Designing a nanobody against an antibiotic biosynthesis monooxygenase

The target is an antibiotic biosynthesis monooxygenase from Actinomycetota.

Target sequence: MHTVIVTLKAQPGKGQVIVDALAASLPDTRAYAGCKLVETYVDEDDPDTIILWEKWDERASQGTYMAWRGTQTPSPELAGALAAAPTFVHYTLKPGV

Starting nanobody, numbered sequentially along the chain: EVQLVESGGGLVQAGGSLRLSCAASGFIDDRDQMYWYRQAPGKEREWVAAIIGERMRFYADSVKGRFTISRDNSKNTVYLQMNSLKPEDTAVYYCNVDAYDEDDPTYDYWGQGTQVTVSS

This is the structural model for those sequences.
Amino acid sequence: MHTVIVTLKAQPGKGQVIVDALAASLPDTRAYAGCKLVETYVDEDDPDTIILWEKWDERASQGTYMAWRGTQTPSPELAGALAAAPTFVHYTLKPGV
Amino acid sequence: EVQLVESGGGLVQAGGSLRLSCAASGFIDDRDQMYWYRQAPGKEREWVAAIIGERMRFYADSVKGRFTISRDNSKNTVYLQMNSLKPEDTAVYYCNVDAYDEDDPTYDYWGQGTQVTVSS
Repeated sequence: MHTVIVTLKAQPGKGQVIVDALAASLPDTRAYAGCKLVETYVDEDDPDTIILWEKWDERASQGTYMAWRGTQTPSPELAGALAAAPTFVHYTLKPGV
Repeated sequence: EVQLVESGGGLVQAGGSLRLSCAASGFIDDRDQMYWYRQAPGKEREWVAAIIGERMRFYADSVKGRFTISRDNSKNTVYLQMNSLKPEDTAVYYCNVDAYDEDDPTYDYWGQGTQVTVSS
């Protein structure tokens, strides 16, 4: 099981635009081969900072999804609302902790 | 382990152009995310540009319309074309790749940087 945290920084006041765009696109993400979970969180102190908590069966599955996503036309609403490129941090589960 | 080597920096007059290269020793492709950052003297490192997947390119507001990120997967290389350079663009430029290594999962890979100096 592979974990990714994706951070999205919205332009000032555009955090809800990001959330709405994700609601439209994440069903396709959840349906992609190897995706096990995607949850969206908004920073309680900064509504323009959003994270995705993703679980994939393995890192290669998330990588293959990103290659596929990159061939698709981006949502103009999502792209226009971002202040910076999304960042990706990958984690290894520590069992028994 | 992926090693990254930046090149193409130098001294240029304002209004000039430079093309930076970031060559990777390991295999990279559209599954990997590639970033350019810069750090000016006495300042925090700041994000400049990113390429995510085949089509998704992002730029900091300070460089939009002047800088272009691209990649050539056949050469394992990412480029930053910098046009209409300003003295404010003077910095060490670093490339960064989000390329998972099963033997070292704890860090992103970074190059050592290339100096860009823009004279007025």

All structures and outcomes here are model predictions, so experiments could tell a different story.

The first candidate, D30L/E54Q, ranks worse than the starting design. The binder's D30, in CDR1, rests against target A67, while E54 in CDR2 grazes target G70 and T71. The swaps remove negative charge beside this helix, but the complex is too uncertain to show which one matters.

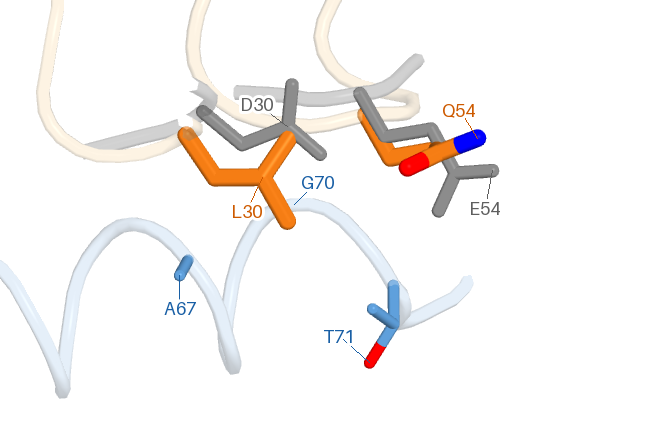
D30L/E54Q near target A67, G70 and T71, with old side chains in gray, new ones in orange and target residues in blue. In every panel, a dashed line is a polar contact in that particular model; the discussion ignores those that don't recur across predictions.

D30E/R55Y also ranks worse than the start. Binder R55, in CDR2, lies against target T71 and hydrogen bonds to the backbone of G70 and T71. A rigid tyrosine may fit there less easily than a flexible arginine, though D30 also grows longer and no reliable structure emerges.

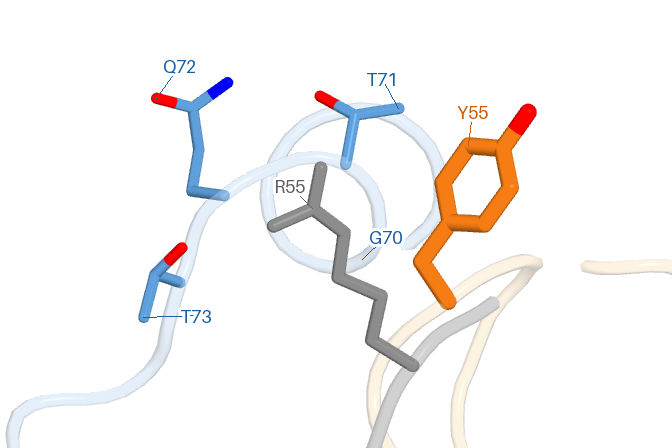
R55Y beside target G70, T71, Q72 and T73.

M56Y/F58L, both in CDR2, is predicted to bind far better. Where methionine touched only target R69 and G70, Y56 extends along Q72, T73 and P74 and makes a backbone hydrogen bond with G70. L58 keeps phenylalanine's contacts with target L82 and P86, trading A85 for P74 and A79. A broad ring plausibly suits the loop leaving the helix, and a compact leucine the hydrophobic patch next door. Although the binder's D98 loses its hydrogen bond to target H90, the pair becomes the best design so far.

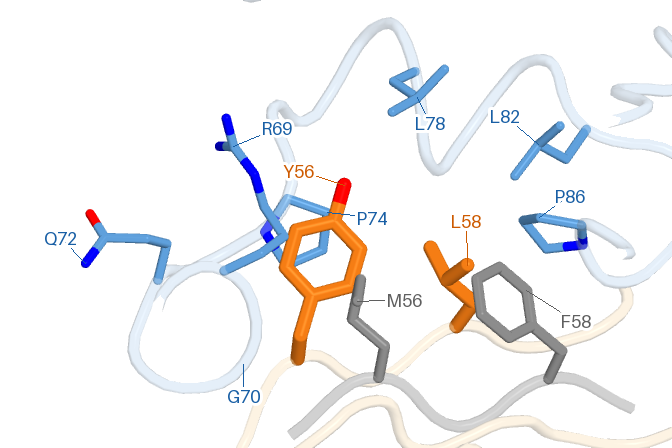
M56Y/F58L among target R69, G70, Q72, P74, L78, L82 and P86.

Built on that, A99L/Y100F in CDR3 ranks better and is carried forward too. F100 keeps tyrosine's contacts with target R59 and A60, adds G63, and hydrogen bonds to R59 through its backbone. Dropping the hydroxyl may let the ring settle closer to the helix. Alanine 99 only brushed R59 and leucine makes no lasting contact, though an indirect contribution remains possible.

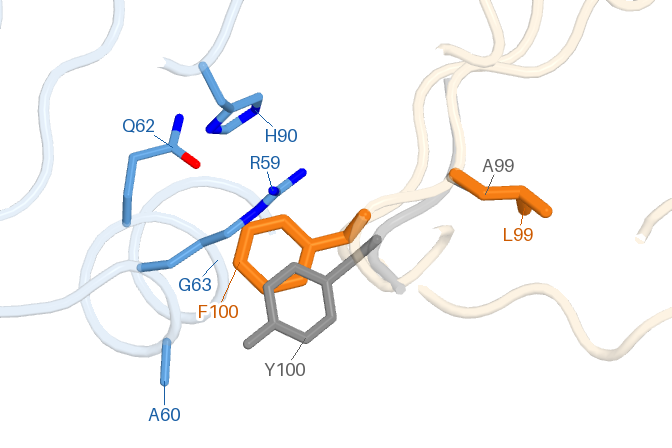
A99L/Y100F near target R59, A60, Q62, G63 and H90.

Q33V/Y107V ranks about the same, so it is not kept. In CDR1, valine retains glutamine's contact with target F88 but no longer reaches M66. Neither residue at CDR3 position 107 steadily touches the target. Both positions appear to have some latitude.

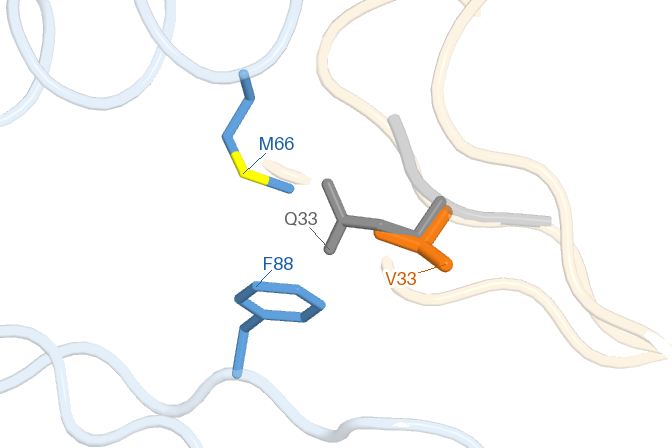
Q33V beside target M66 and F88.

With Y56M/F100Q, the ranking is far worse, and the binder cannot be placed with confidence. The swaps remove the ring along target R69 to P74 and the ring against R59, A60 and G63. Flexible methionine and polar glutamine probably replace those flat surfaces poorly.

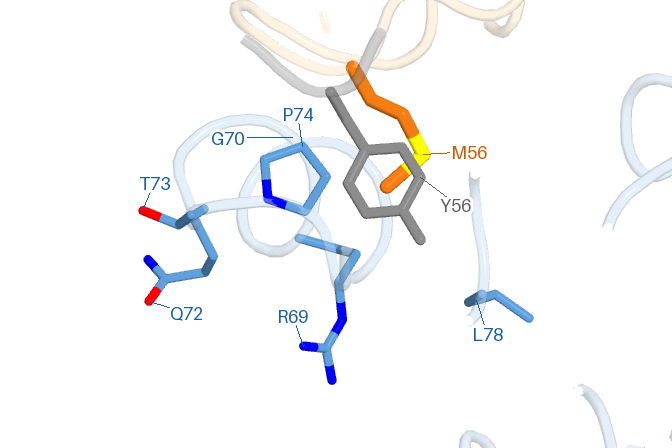
Y56M near target R69, G70, Q72, T73, P74 and L78.

I52Y/Y56L is predicted to bind far worse. In CDR2, isoleucine 52 touched only target F88, and tyrosine adds M66 and a hydrogen bond to the P86 backbone. However, L56 keeps just the G70 backbone bond and the P74 contact, giving up its packing on R69, G70, Q72 and T73. Binder L58 also slips off P74, and F100 loses its bond to R59. These losses seem to outweigh the gains at 52.

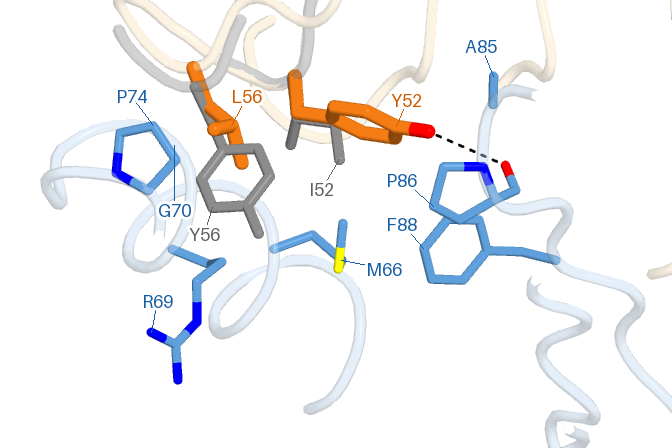
I52Y/Y56L among target M66, R69, G70, P74, A85, P86 and F88.

Q33K/F100Y ranks worse. Lysine holds target F88 but loses M66, much as valine did without an evident cost. Y100 still meets target R59 and G63 but lacks the A60 contact and the backbone bond to R59. Either the restored hydroxyl or a positive charge beside hydrophobic residues could be responsible.

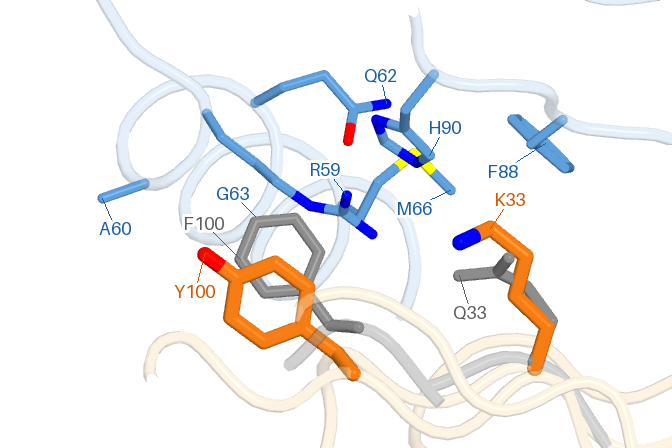
Q33K/F100Y near target R59, A60, G63, M66 and F88.

R31K/G53S comes out far worse, with no dependable binding geometry. Binder R31 in CDR1 lies against target G63, and G53 in CDR2 skims G70. Lysine preserves the charge but not arginine's flat tip, while serine adds bulk where the backbones come close. Either might upset the fit.

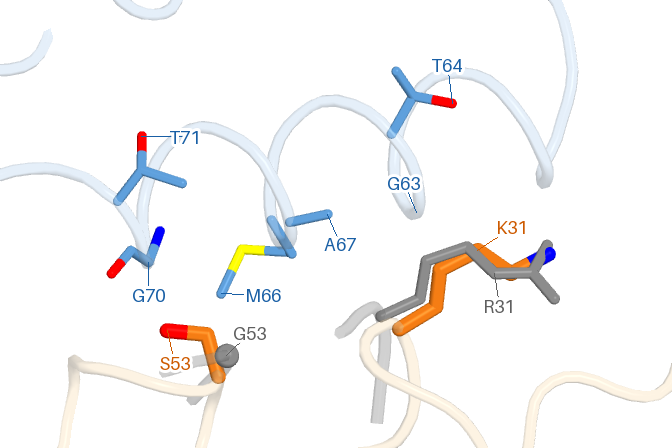
R31K/G53S along target G63, T64, M66, A67, G70 and T71.

I52F/T106N ranks better and becomes the best design so far. F52 reaches target M66 and P86 as well as isoleucine's partner F88, a nonpolar cluster that should suit an aromatic ring. In CDR3, where threonine made no steady contact, N106 lies against the target strand at V89 and H90 and hydrogen bonds to the H90 backbone. Nearby, binder P105 picks up H90 and the E102 backbone bonds to R59. Both swaps add contacts, so neither can claim the gain alone.

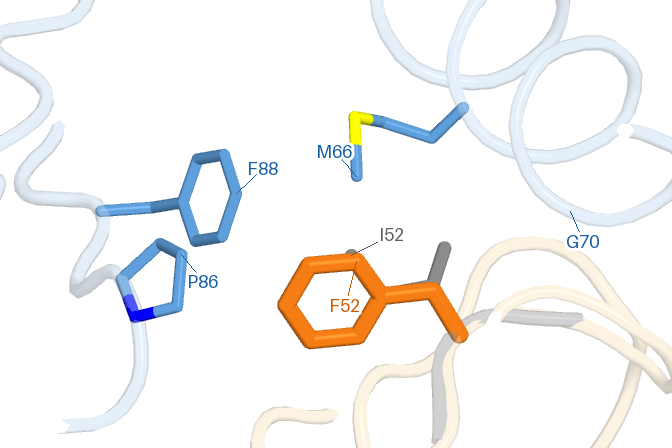
I52F among target M66, G70, P86 and F88.

Against this design, Y35P/Y56T ranks far worse and yields no trustworthy complex. Binder Y35, in CDR1, touches target A85 and hydrogen bonds to the P86 backbone. Proline cannot donate that bond and may distort the nanobody's own strand, while threonine is much smaller than the ring it replaces at 56.

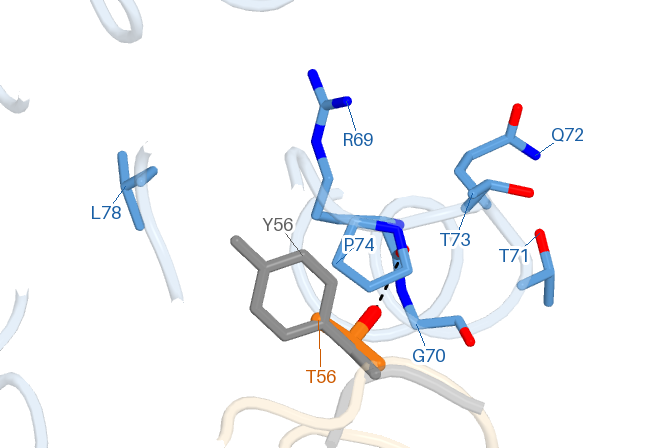
Y56T near target R69, G70, Q72, T73, P74 and L78.

The CDR2 pair R57M/L58Y is also predicted to bind far worse. R57 has only a glancing contact with target P74, whereas L58 nestles among P74, A79, L82 and P86. A larger, more polar tyrosine may crowd that patch, but the structure is too uncertain to confirm it.

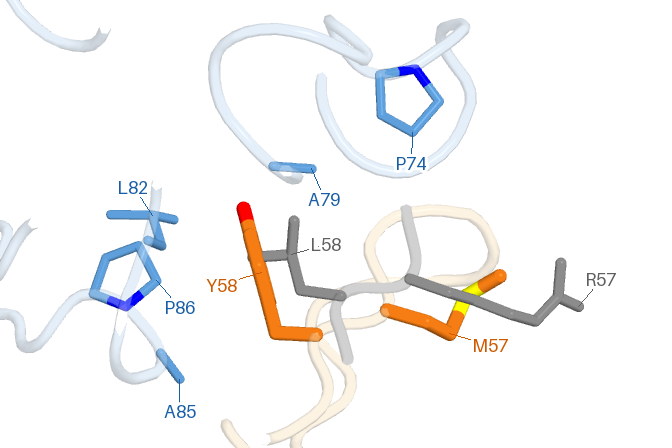
R57M/L58Y beside target P74, A79, L82, A85 and P86.

R31I/Q33K ranks far worse. Isoleucine fails to keep arginine's contact with target G63, and K33 again holds F88 without M66. Binder D30 leaves target A67, L58 shifts from P86 to A85, and F100 loses its backbone bond to R59. Altering CDR1 appears to loosen the fit along the helix and beyond.

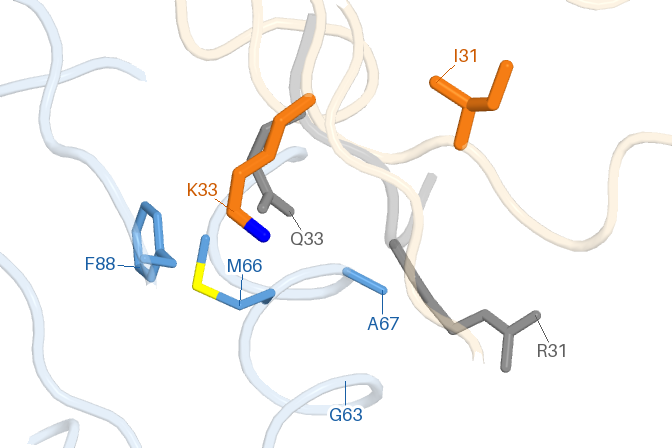
R31I/Q33K near target G63, M66, A67 and F88.

For F52V/G53H the ranking is far worse too, and the binder's position is unresolved. Valine is probably too short to span target M66, P86 and F88 as F52 does, and histidine puts a ring where glycine sat close to target G70.

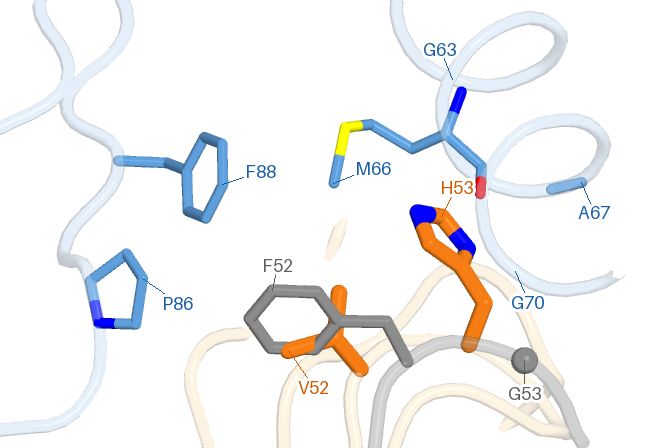
F52V/G53H among target G63, M66, A67, G70, P86 and F88.

Y56T/D98V is predicted to bind far worse. Threonine only grazes target P74, losing tyrosine's packing along the loop and its backbone bonds with G70 and Q72. Binder L58 lets go of P74 and P86, and framework K64 loses its bond to the A79 backbone. Position 98, in CDR3, remains marginal near target F88, and a few new contacts elsewhere do not compensate. This suggests that Y56 also helps seat its neighbors.

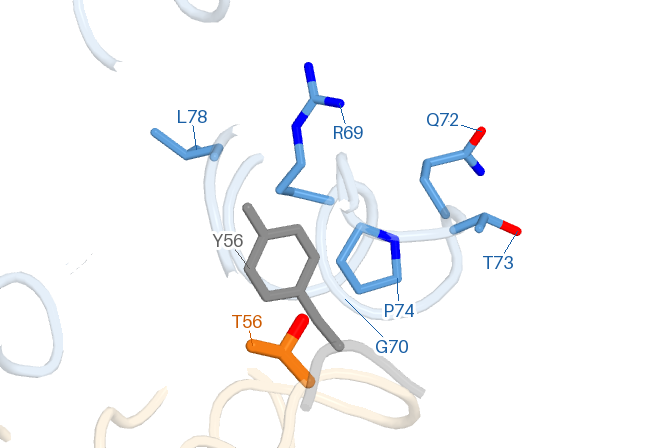
Y56T beside target R69, G70, Q72, T73, P74 and L78.

Y56D/L99F ranks far worse, without a credible bound structure. Binder L99 merely brushes target R59, so the more obvious loss is at 56, where a short, charged aspartate is unlikely to cover the stretch from target R69 to P74.

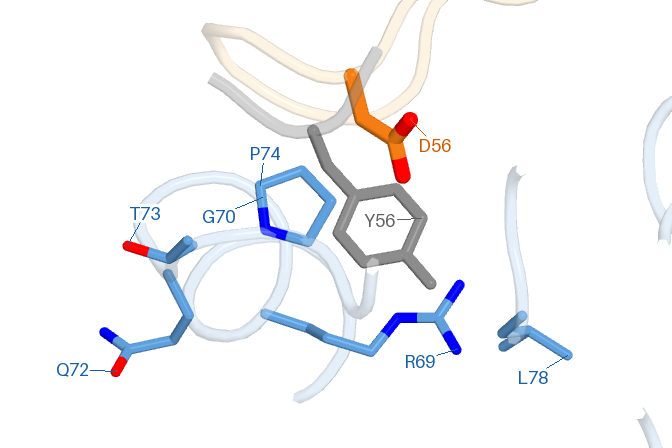
Y56D near target R69, G70, Q72, T73, P74 and L78.

R31P/Y56D likewise ranks far worse and leaves the placement uncertain. Besides removing the ring at 56, it replaces the arginine against target G63 with a proline that may constrain CDR1. Target R69 is close to position 56, yet the opposite charge brings no apparent rescue in either aspartate candidate.

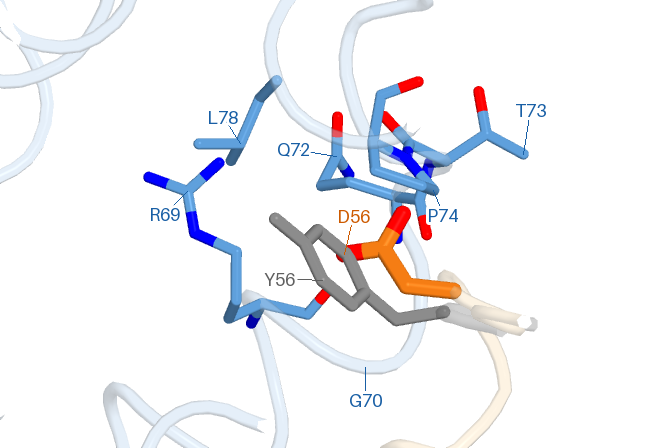
Y56D laid onto the earlier design's pose, with target R69, G70, Q72, T73, P74 and L78.

Y56R/N106D is predicted to bind far worse. Arginine mimics tyrosine fairly well, touching target R69, G70 and P74 and bonding to the G70 and Q72 backbone, though it misses T73. D106 loses asparagine's whole hold on target V89 and H90, perhaps because aspartate's side chain cannot donate a hydrogen bond. Binder L58, K64 and F100 also shed contacts, so the damage spans the interface.

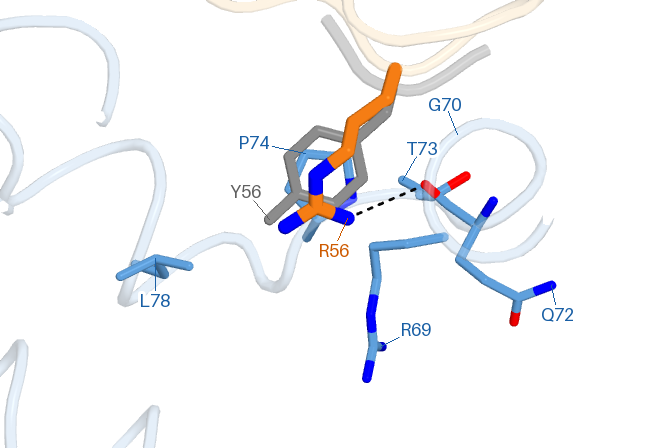
R56 from the Y56R swap, beside target R69, G70, Q72, T73, P74 and L78.

R31L/R55M ranks far worse. Hydrophobic residues replace the arginines that lie against target G63 and T71, removing their charge and side-chain hydrogen bonding. With no well-defined complex to inspect, the contacts cannot explain the drop.

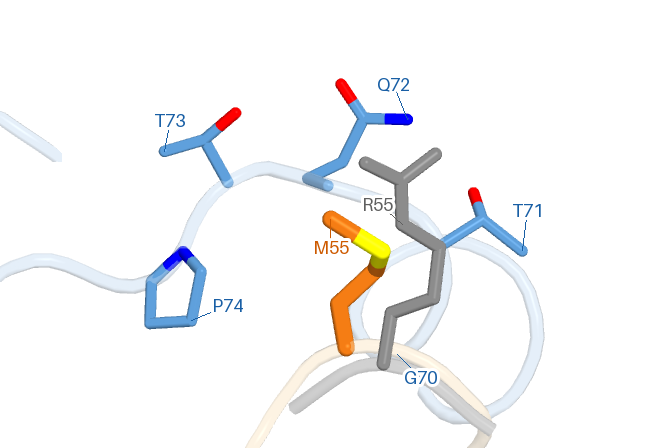
R55M near target G70, T71, Q72, T73 and P74.

The best design overall carries I52F/M56Y/F58L/A99L/Y100F/T106N. It ranks far better than the start, and its interface is predicted with confidence.

Final sequence: EVQLVESGGGLVQAGGSLRLSCAASGFIDDRDQMYWYRQAPGKEREWVAAIFGERYRLYADSVKGRFTISRDNSKNTVYLQMNSLKPEDTAVYYCNVDLFDEDDPNYDYWGQGTQVTVSS

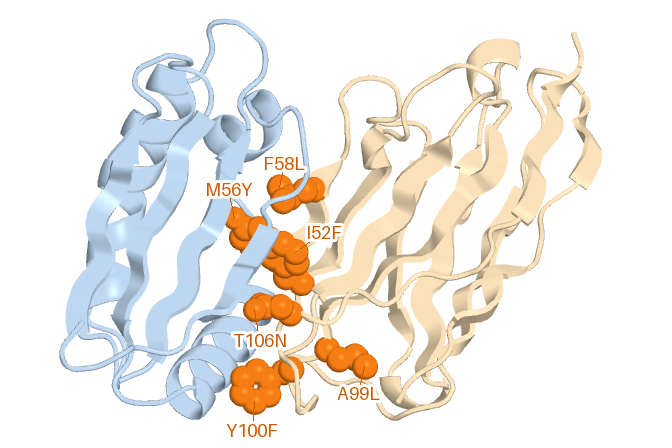
The whole final complex, with the target in pale blue, the binder in pale orange and side chains that differ from the start as orange spheres.

For this target, the predictions favor a closely fitted, largely hydrophobic CDR2. That means tyrosine at binder position 56 along target R69 to P74, supported by backbone hydrogen bonds, leucine at 58 among P74, A79, L82 and P86, and phenylalanine at 52 against M66, P86 and F88. In CDR3 they favor phenylalanine at 100 on the helix at target R59 and G63, and a neutral amide at 106 bonding to the H90 backbone. Binder Y35 and framework W47 cover the target loop from A83 to P86 and look worth keeping.

The predictions argue against replacing Y56, enlarging G53, putting tyrosine at 58 or lysine at 33, and disturbing D30, R31 or R55. Since every swap came with a partner, these are inferences, and the most consistent is that each candidate giving up Y56 or R31 ranks far worse.